The surface we are covering belongs to a DAC domain-containing protein from an unclassified Armatimonadota bacterium. It centers on a short helix and the loop that follows, with nonpolar side chains in the middle and charged ones at one edge. Structures and binding effects here are all model predictions, not experimental findings.

The target sequence: MIDELIAAASRMAADKIGALIVVETGPELEDIVETGIAIDSKLSSALLESMFYPGNPLHDGAVIVRDDRIVAAACHLPMSQSLHLDPTVHMRHRAAVGVTEERSCVAIAVSEERGAISYASDGELIRVSASELRELLQRDLRGEGQAHKPANRVRILRRNPKKGAEDPNA

The starting minibinder: SLLARTARFAEAHFDRFPARLNPEDVEATTRLHAEGFLAVAGTRGRRRFIRRAFRRLRGRFLRYRAQ

A model of the two together, with the target as the first chain:
Amino acid sequence: MIDELIAAASRMAADKIGALIVVETGPELEDIVETGIAIDSKLSSALLESMFYPGNPLHDGAVIVRDDRIVAAACHLPMSQSLHLDPTVHMRHRAAVGVTEERSCVAIAVSEERGAISYASDGELIRVSASELRELLQRDLRGEGQAHKPANRVRILRRNPKKGAEDPNA
Amino acid sequence: SLLARTARFAEAHFDRFPARLNPEDVEATTRLHAEGFLAVAGTRGRRRFIRRAFRRLRGRFLRYRAQ
């Protein structure tokens, strides 16, 4: 799973293809899955790249990954009423942050403008290299007993440091 | 037009992925993309064209791999 995710993200970043991949780490995201198109296929990097290939009217949606499978594609993240907005990288990245803050999941976002990979976890967003992405996925997808570590802040980016101190331990 | 966009997408997609998608991937991705274009098709004629276009794309991929 992790190798396929990294290969897809790296290649899409190099090709400047926008992407949003949400990986479940706990309870199933049924309400989000229902908004998309059921796929239920073994995860592969080539399939991910094909699904995000530009030009499909629904290519802005998220792909949901559960274990080693793509569950659904073209999913709308909660509270997404931004269909009137250009499919900008910033909107997808903001949605990815929101879903990882509210749900047990992590998200990988690829910027079509910058060709950059970002990782969202626990409502935080950082830009990552392929090797940093591997380390974070290994940490968050292995089911290690690190869920009790409160502020593992390896963040480089603090775009909204005053977003409101809703949770000092977030 | 939607039909022209469909044809261009199918052609570009085939040019990009012919050696990289296994048969199961081809089934999944062509179905997704067909559904995406069908979602914005307004008429039965446009839907028929779109289904045919992606059935043809699927066949092109499977023939390429069989060679």

The binder presents its first two helices and their connecting loop. Every swap changes the binder, and the contact partners we name are the target's.

## Round 1: A12K

We begin in the first helix with A12K, replacing an alanine that rests against the target's Y53. Predicted affinity is far lower, and no reliable bound structure emerges. Lysine is probably too long to fit beside that ring.

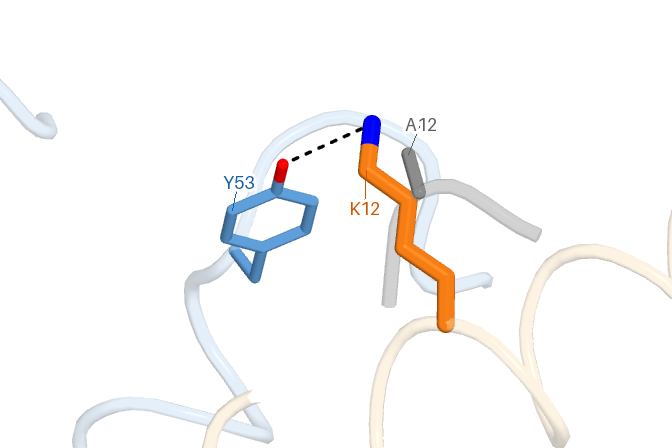
A12K beside Y53, with the old side chain gray, the new one orange and the target blue. Only one of the repeated predictions is pictured each time, with dashes for its possible hydrogen bonds; the text follows the consensus of the predictions, so the two can differ.

## Round 2: T29V

In the second helix, T29 touches and hydrogen bonds to the target's S50. With T29V, the design is expected to be a much weaker binder and has no dependable pose. Valine keeps the shape but lacks the hydroxyl, which may matter in this particular sequence.

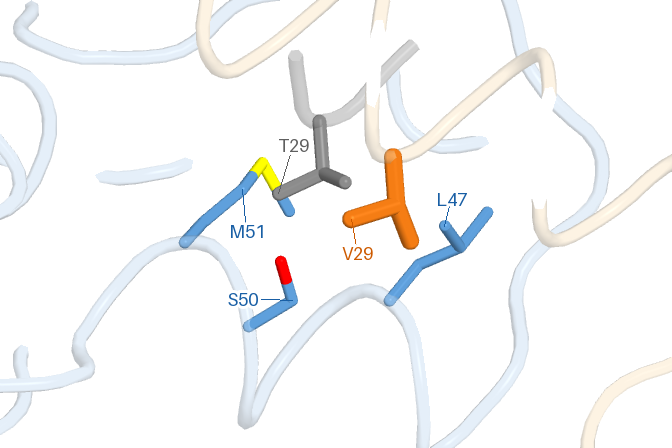
T29V with target residues L47, S50 and M51.

## Round 3: F17V+T29I+A39L

Next comes F17V+T29I+A39L. Loop residue F17 lies against E49, S50 and Y53, T29 bonds to S50, and A39, in the second helix, has no steady partner. The combination is predicted to be strongly deleterious, with no convincing complex. Losing the broad ring could hurt, but we cannot separate the swaps.

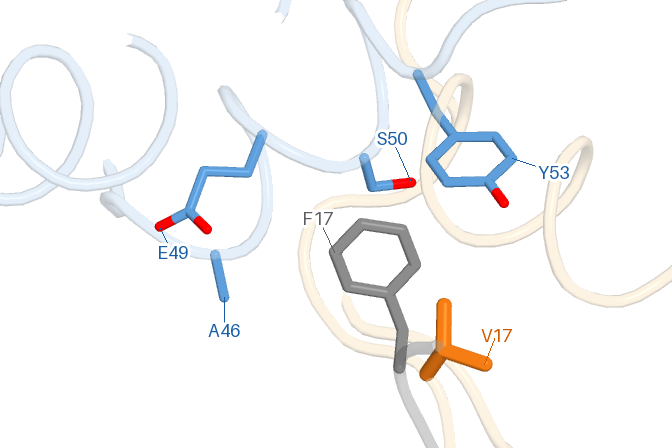
F17V laid onto the earlier pose, near target A46, E49, S50 and Y53.

## Round 4: R20K

R20K alters a loop arginine that forms a salt bridge with the target's E49 and touches A46 and the like-charged R11. The variant is predicted to bind far more weakly, and its placement is uncertain. Lysine keeps the charge, so arginine's reach and flat, hydrogen-bonding tip may be what count.

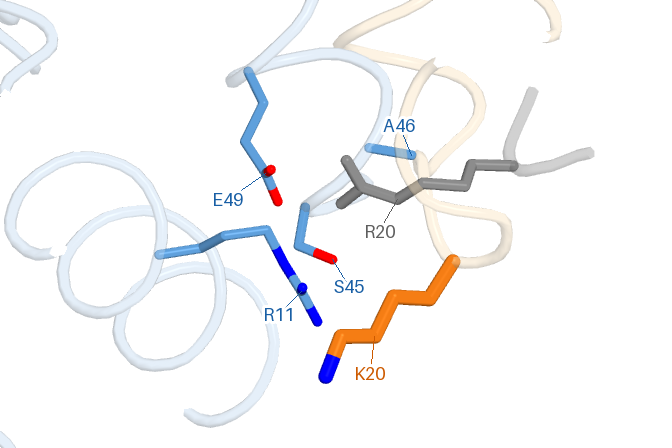
R20K laid onto the earlier pose, near target R11, A46 and E49.

## Round 5: H13F

H13F replaces a first-helix histidine that hydrogen bonds to the target's S50 and leans on S50 and Y53. Predicted affinity is higher, and this becomes the running best. Phenylalanine gives up the bond but keeps both neighbors, suggesting that a nonpolar ring suits the spot better.

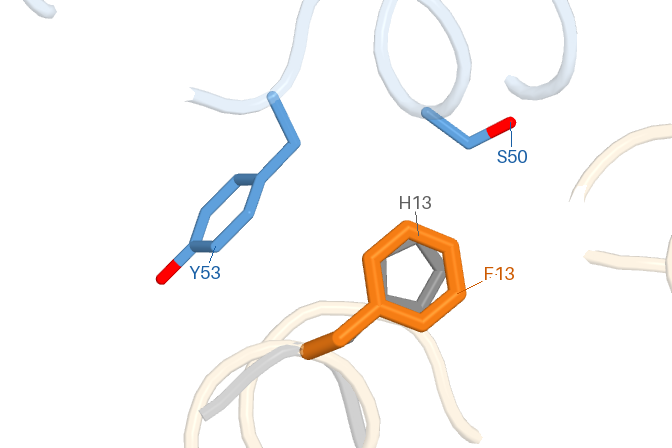
H13F with target residues S50 and Y53.

## Round 6: R5P+F13W+A28E

Now take R5P+F13W+A28E. In the first helix, R5 grazes G55 and P57, and F13 meets S50 and Y53; in the second, A28 brushes I39, S41 and M51. We get a much weaker predicted binder with no trustworthy pose. Proline could disrupt the helix, tryptophan could crowd, or glutamate could bury a charge.

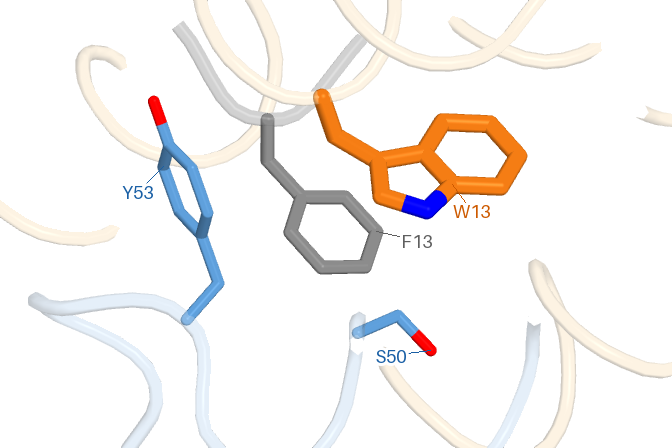
F13W with target residues S50 and Y53.

## Round 7: A12G+D15R+D25E

In A12G+D15R+D25E, the binder's A12 touches Y53, its D15 has no steady partner, and D25, in the second helix, currently just rests on L47. The design is predicted to bind more tightly, so we carry all three swaps forward.

G12 makes a backbone hydrogen bond to Y53, perhaps because glycine allows a closer approach. The longer E25 hydrogen bonds to S44 while keeping L47, and R15 finds no steady partner. None can take the credit alone.

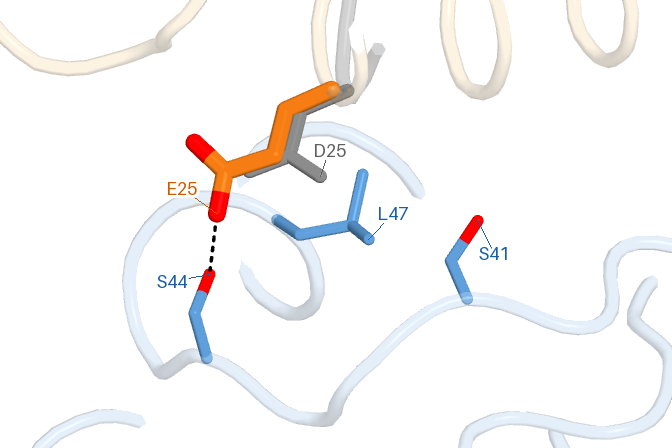
D25E with target residues S41, S44 and L47.

## Round 8: G12A+F13H+T29V

G12A+F13H+T29V changes the glycine bonded to Y53, the ring against S50 and Y53, and the threonine bonded to S50. Predicted affinity is lower than for the running best.

A12 touches Y53 without the backbone bond, H13 regains its bond to S50, and V29 lies against L47, S50 and M51. Undoing earlier swaps in the first helix plausibly contributes.

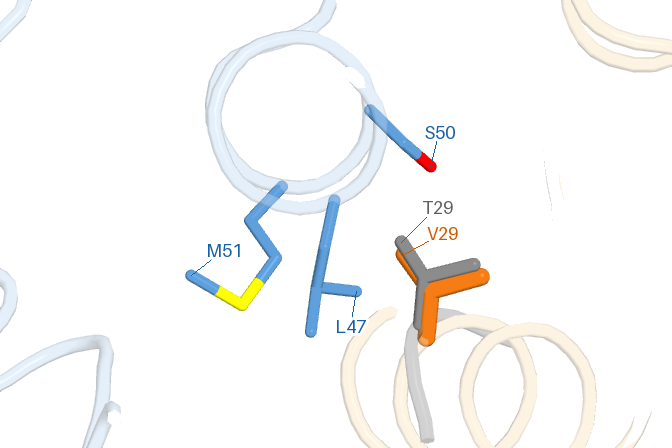
T29V with target residues L47, S50 and M51.

## Round 9: G12S+F13L+T29V

G12S+F13L+T29V revisits those same contacts with the target's Y53 and S50. This set is predicted to be strongly deleterious. S12 only skims Y53, L13 still meets S50 and Y53, V29 touches S50 without bonding, and the binder's L21 loses S50. The fit seems looser, though no single swap is isolated.

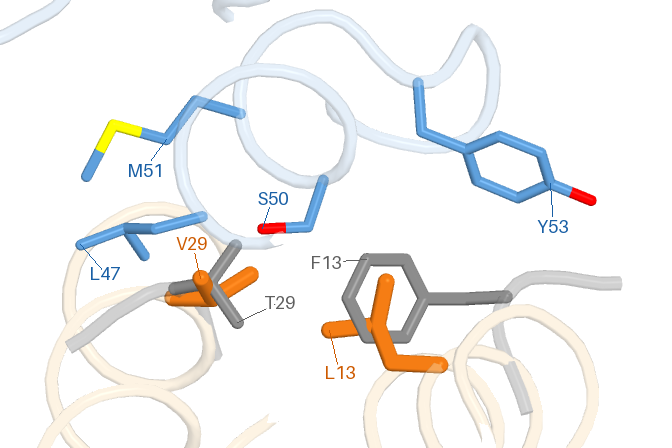
T29V and F13L with target residues L47, S50, M51 and Y53.

## Round 10: L21V

L21V shortens a loop leucine that sits on the target's A46 and S50. Expected affinity is much lower, with no reliable docking. Valine probably cannot reach far enough to fill the space over these small residues.

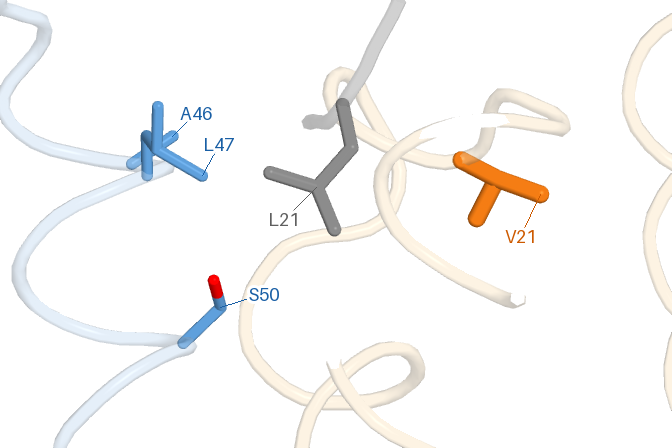
L21V laid onto the earlier pose, near target A46, L47 and S50.

## Round 11: R56A

R56A trims a third-helix arginine with no lasting target contact. The swap is predicted to be neutral, and we keep the running best. Alanine has no partner either, as we might expect away from the interface.

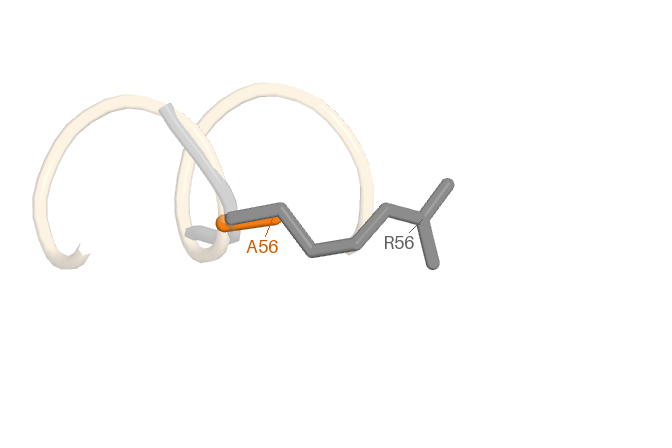
R56A, with no target residue close enough to draw.

## Round 12: F37N

F37N replaces a second-helix ring lying against the target's N56 and P57. The result is expected to be a far weaker binder. Asparagine keeps P57 and hydrogen bonds to the G55 backbone, but the binder's H33 loses its bond to N56. A new polar contact apparently cannot replace the ring's packing.

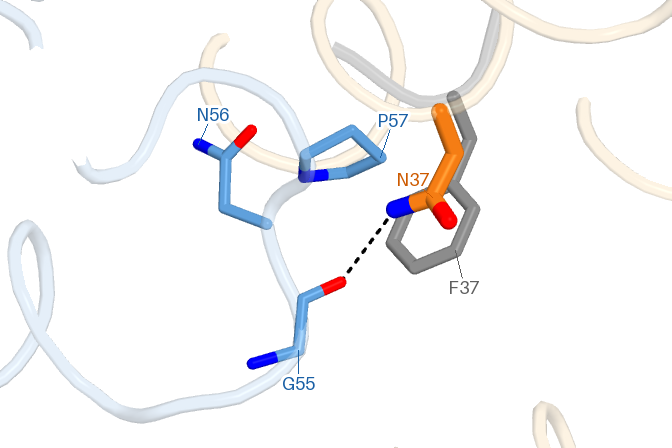
F37N with target residues G55, N56 and P57.

## Round 13: F37I

F37I puts isoleucine in place of that same ring against N56 and P57. Predicted affinity is much lower, and the model cannot settle on a complex. Nonpolar character alone seems insufficient; the flat shape probably matters too.

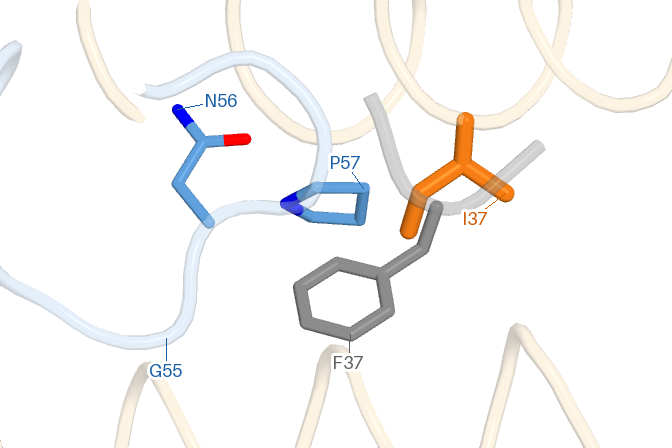
F37I with target residues G55, N56 and P57.

## Round 14: T29V

We return to T29V, now alone on the running best, where threonine still bonds to the target's S50. Predicted affinity is essentially unchanged, and threonine stays.

Valine nestles against S50 and M51, so the hydroxyl looks dispensable here. Perhaps the swaps kept since round 2 cushion its loss. This also points toward positions 12 and 13 for the declines in rounds 8 and 9.

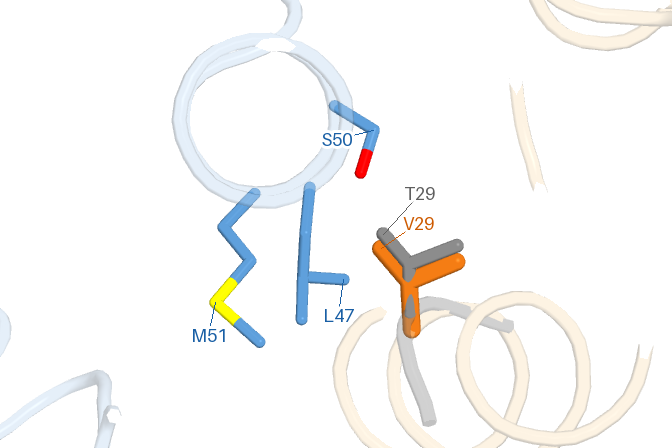
T29V with target residues L47, S50 and M51.

## Round 15: T29E

T29E brings length and charge to the same contact with S50. The design is predicted to bind much more weakly. Glutamate touches L47, S50 and M51 and hydrogen bonds to S50 and the M51 backbone, while the binder's L21 loses S50. Burying a charge probably costs more than those bonds repay.

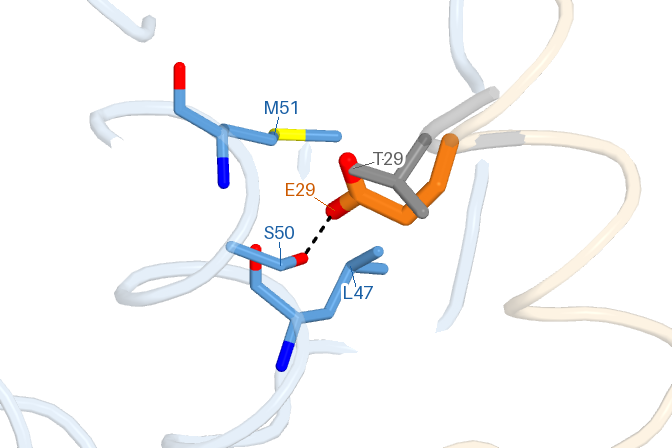
T29E with target residues L47, S50 and M51.

## Round 16: F9L+R20W+F37M

Consider F9L+R20W+F37M. F9, in the first helix, spans the target's Y53 through N56, R20 pairs with E49, and F37 covers N56 and P57. Together, the swaps are predicted to be highly deleterious.

L9 just grazes Y53 and P54, W20 keeps only R11, and M37 only P57. The binder's G12 also loses its bond to Y53, and H33 loses M51. The damage is probably shared.

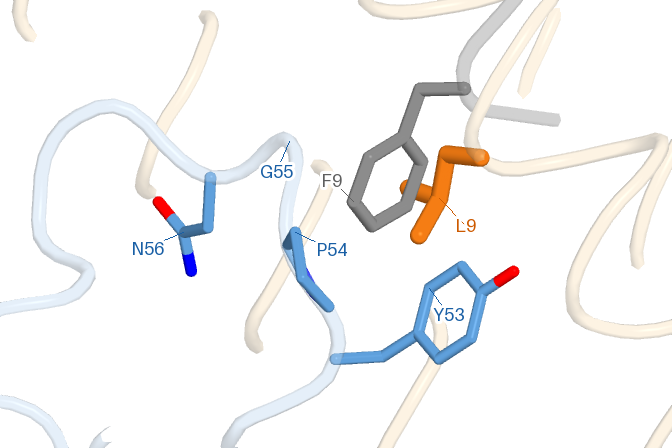
F9L with target residues Y53, P54, G55 and N56.

## Round 17: F9Y+E25L+A28F

F9Y+E25L+A28F alters the ring over Y53 through N56, the glutamate meeting S44 and L47, and an alanine brushing I39 and S41. Expected affinity is far lower, with no credible pose. Added bulk or the lost S44 bond could be responsible, but we have no contacts to decide.

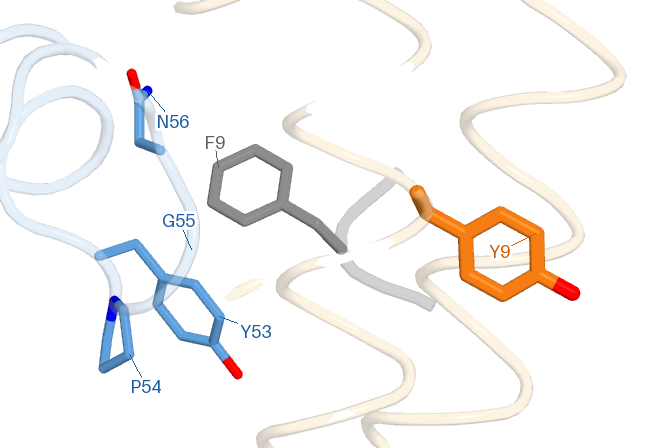
F9Y with target residues Y53, P54, G55 and N56.

## What this target wants

The best design is the one from round 7, carrying A12G+H13F+D15R+D25E. It has a confidently modelled interface and is expected to be a stronger binder than the start.

Its sequence: SLLARTARFAEGFFRRFPARLNPEEVEATTRLHAEGFLAVAGTRGRRRFIRRAFRRLRGRFLRYRAQ

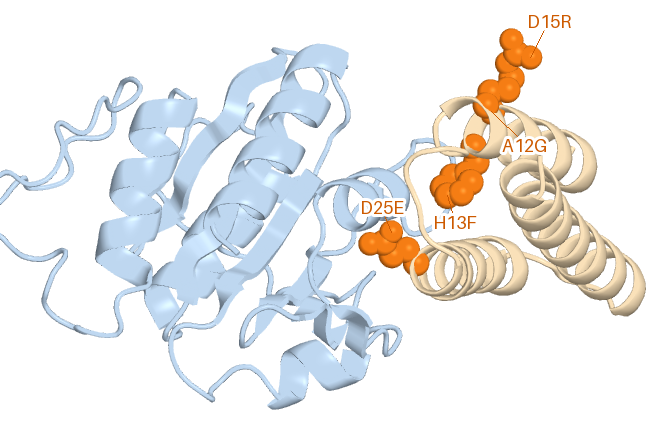
The final complex, target pale blue and binder pale orange, with side chains that differ from the start as orange spheres.

The predictions favor flat, nonpolar rings around the target's S50 and its Y53 to P57 loop: phenylalanine at binder positions 13 and 37 and, on evidence from combined swaps only, at 9 and 17. They also favor arginine at 20 for the target's E49, leucine at 21, and a compact, uncharged residue at 29, most safely threonine. Glycine at 12 and glutamate at 25 are supported only as part of a group.

The binder's R16, R31, L32, H33, E35 and V40 also make contacts but remain untested. The predictions argue against long, charged side chains at 12 or 29, against shortening 21, and against trading the ring at 37 for a hydrogen bond.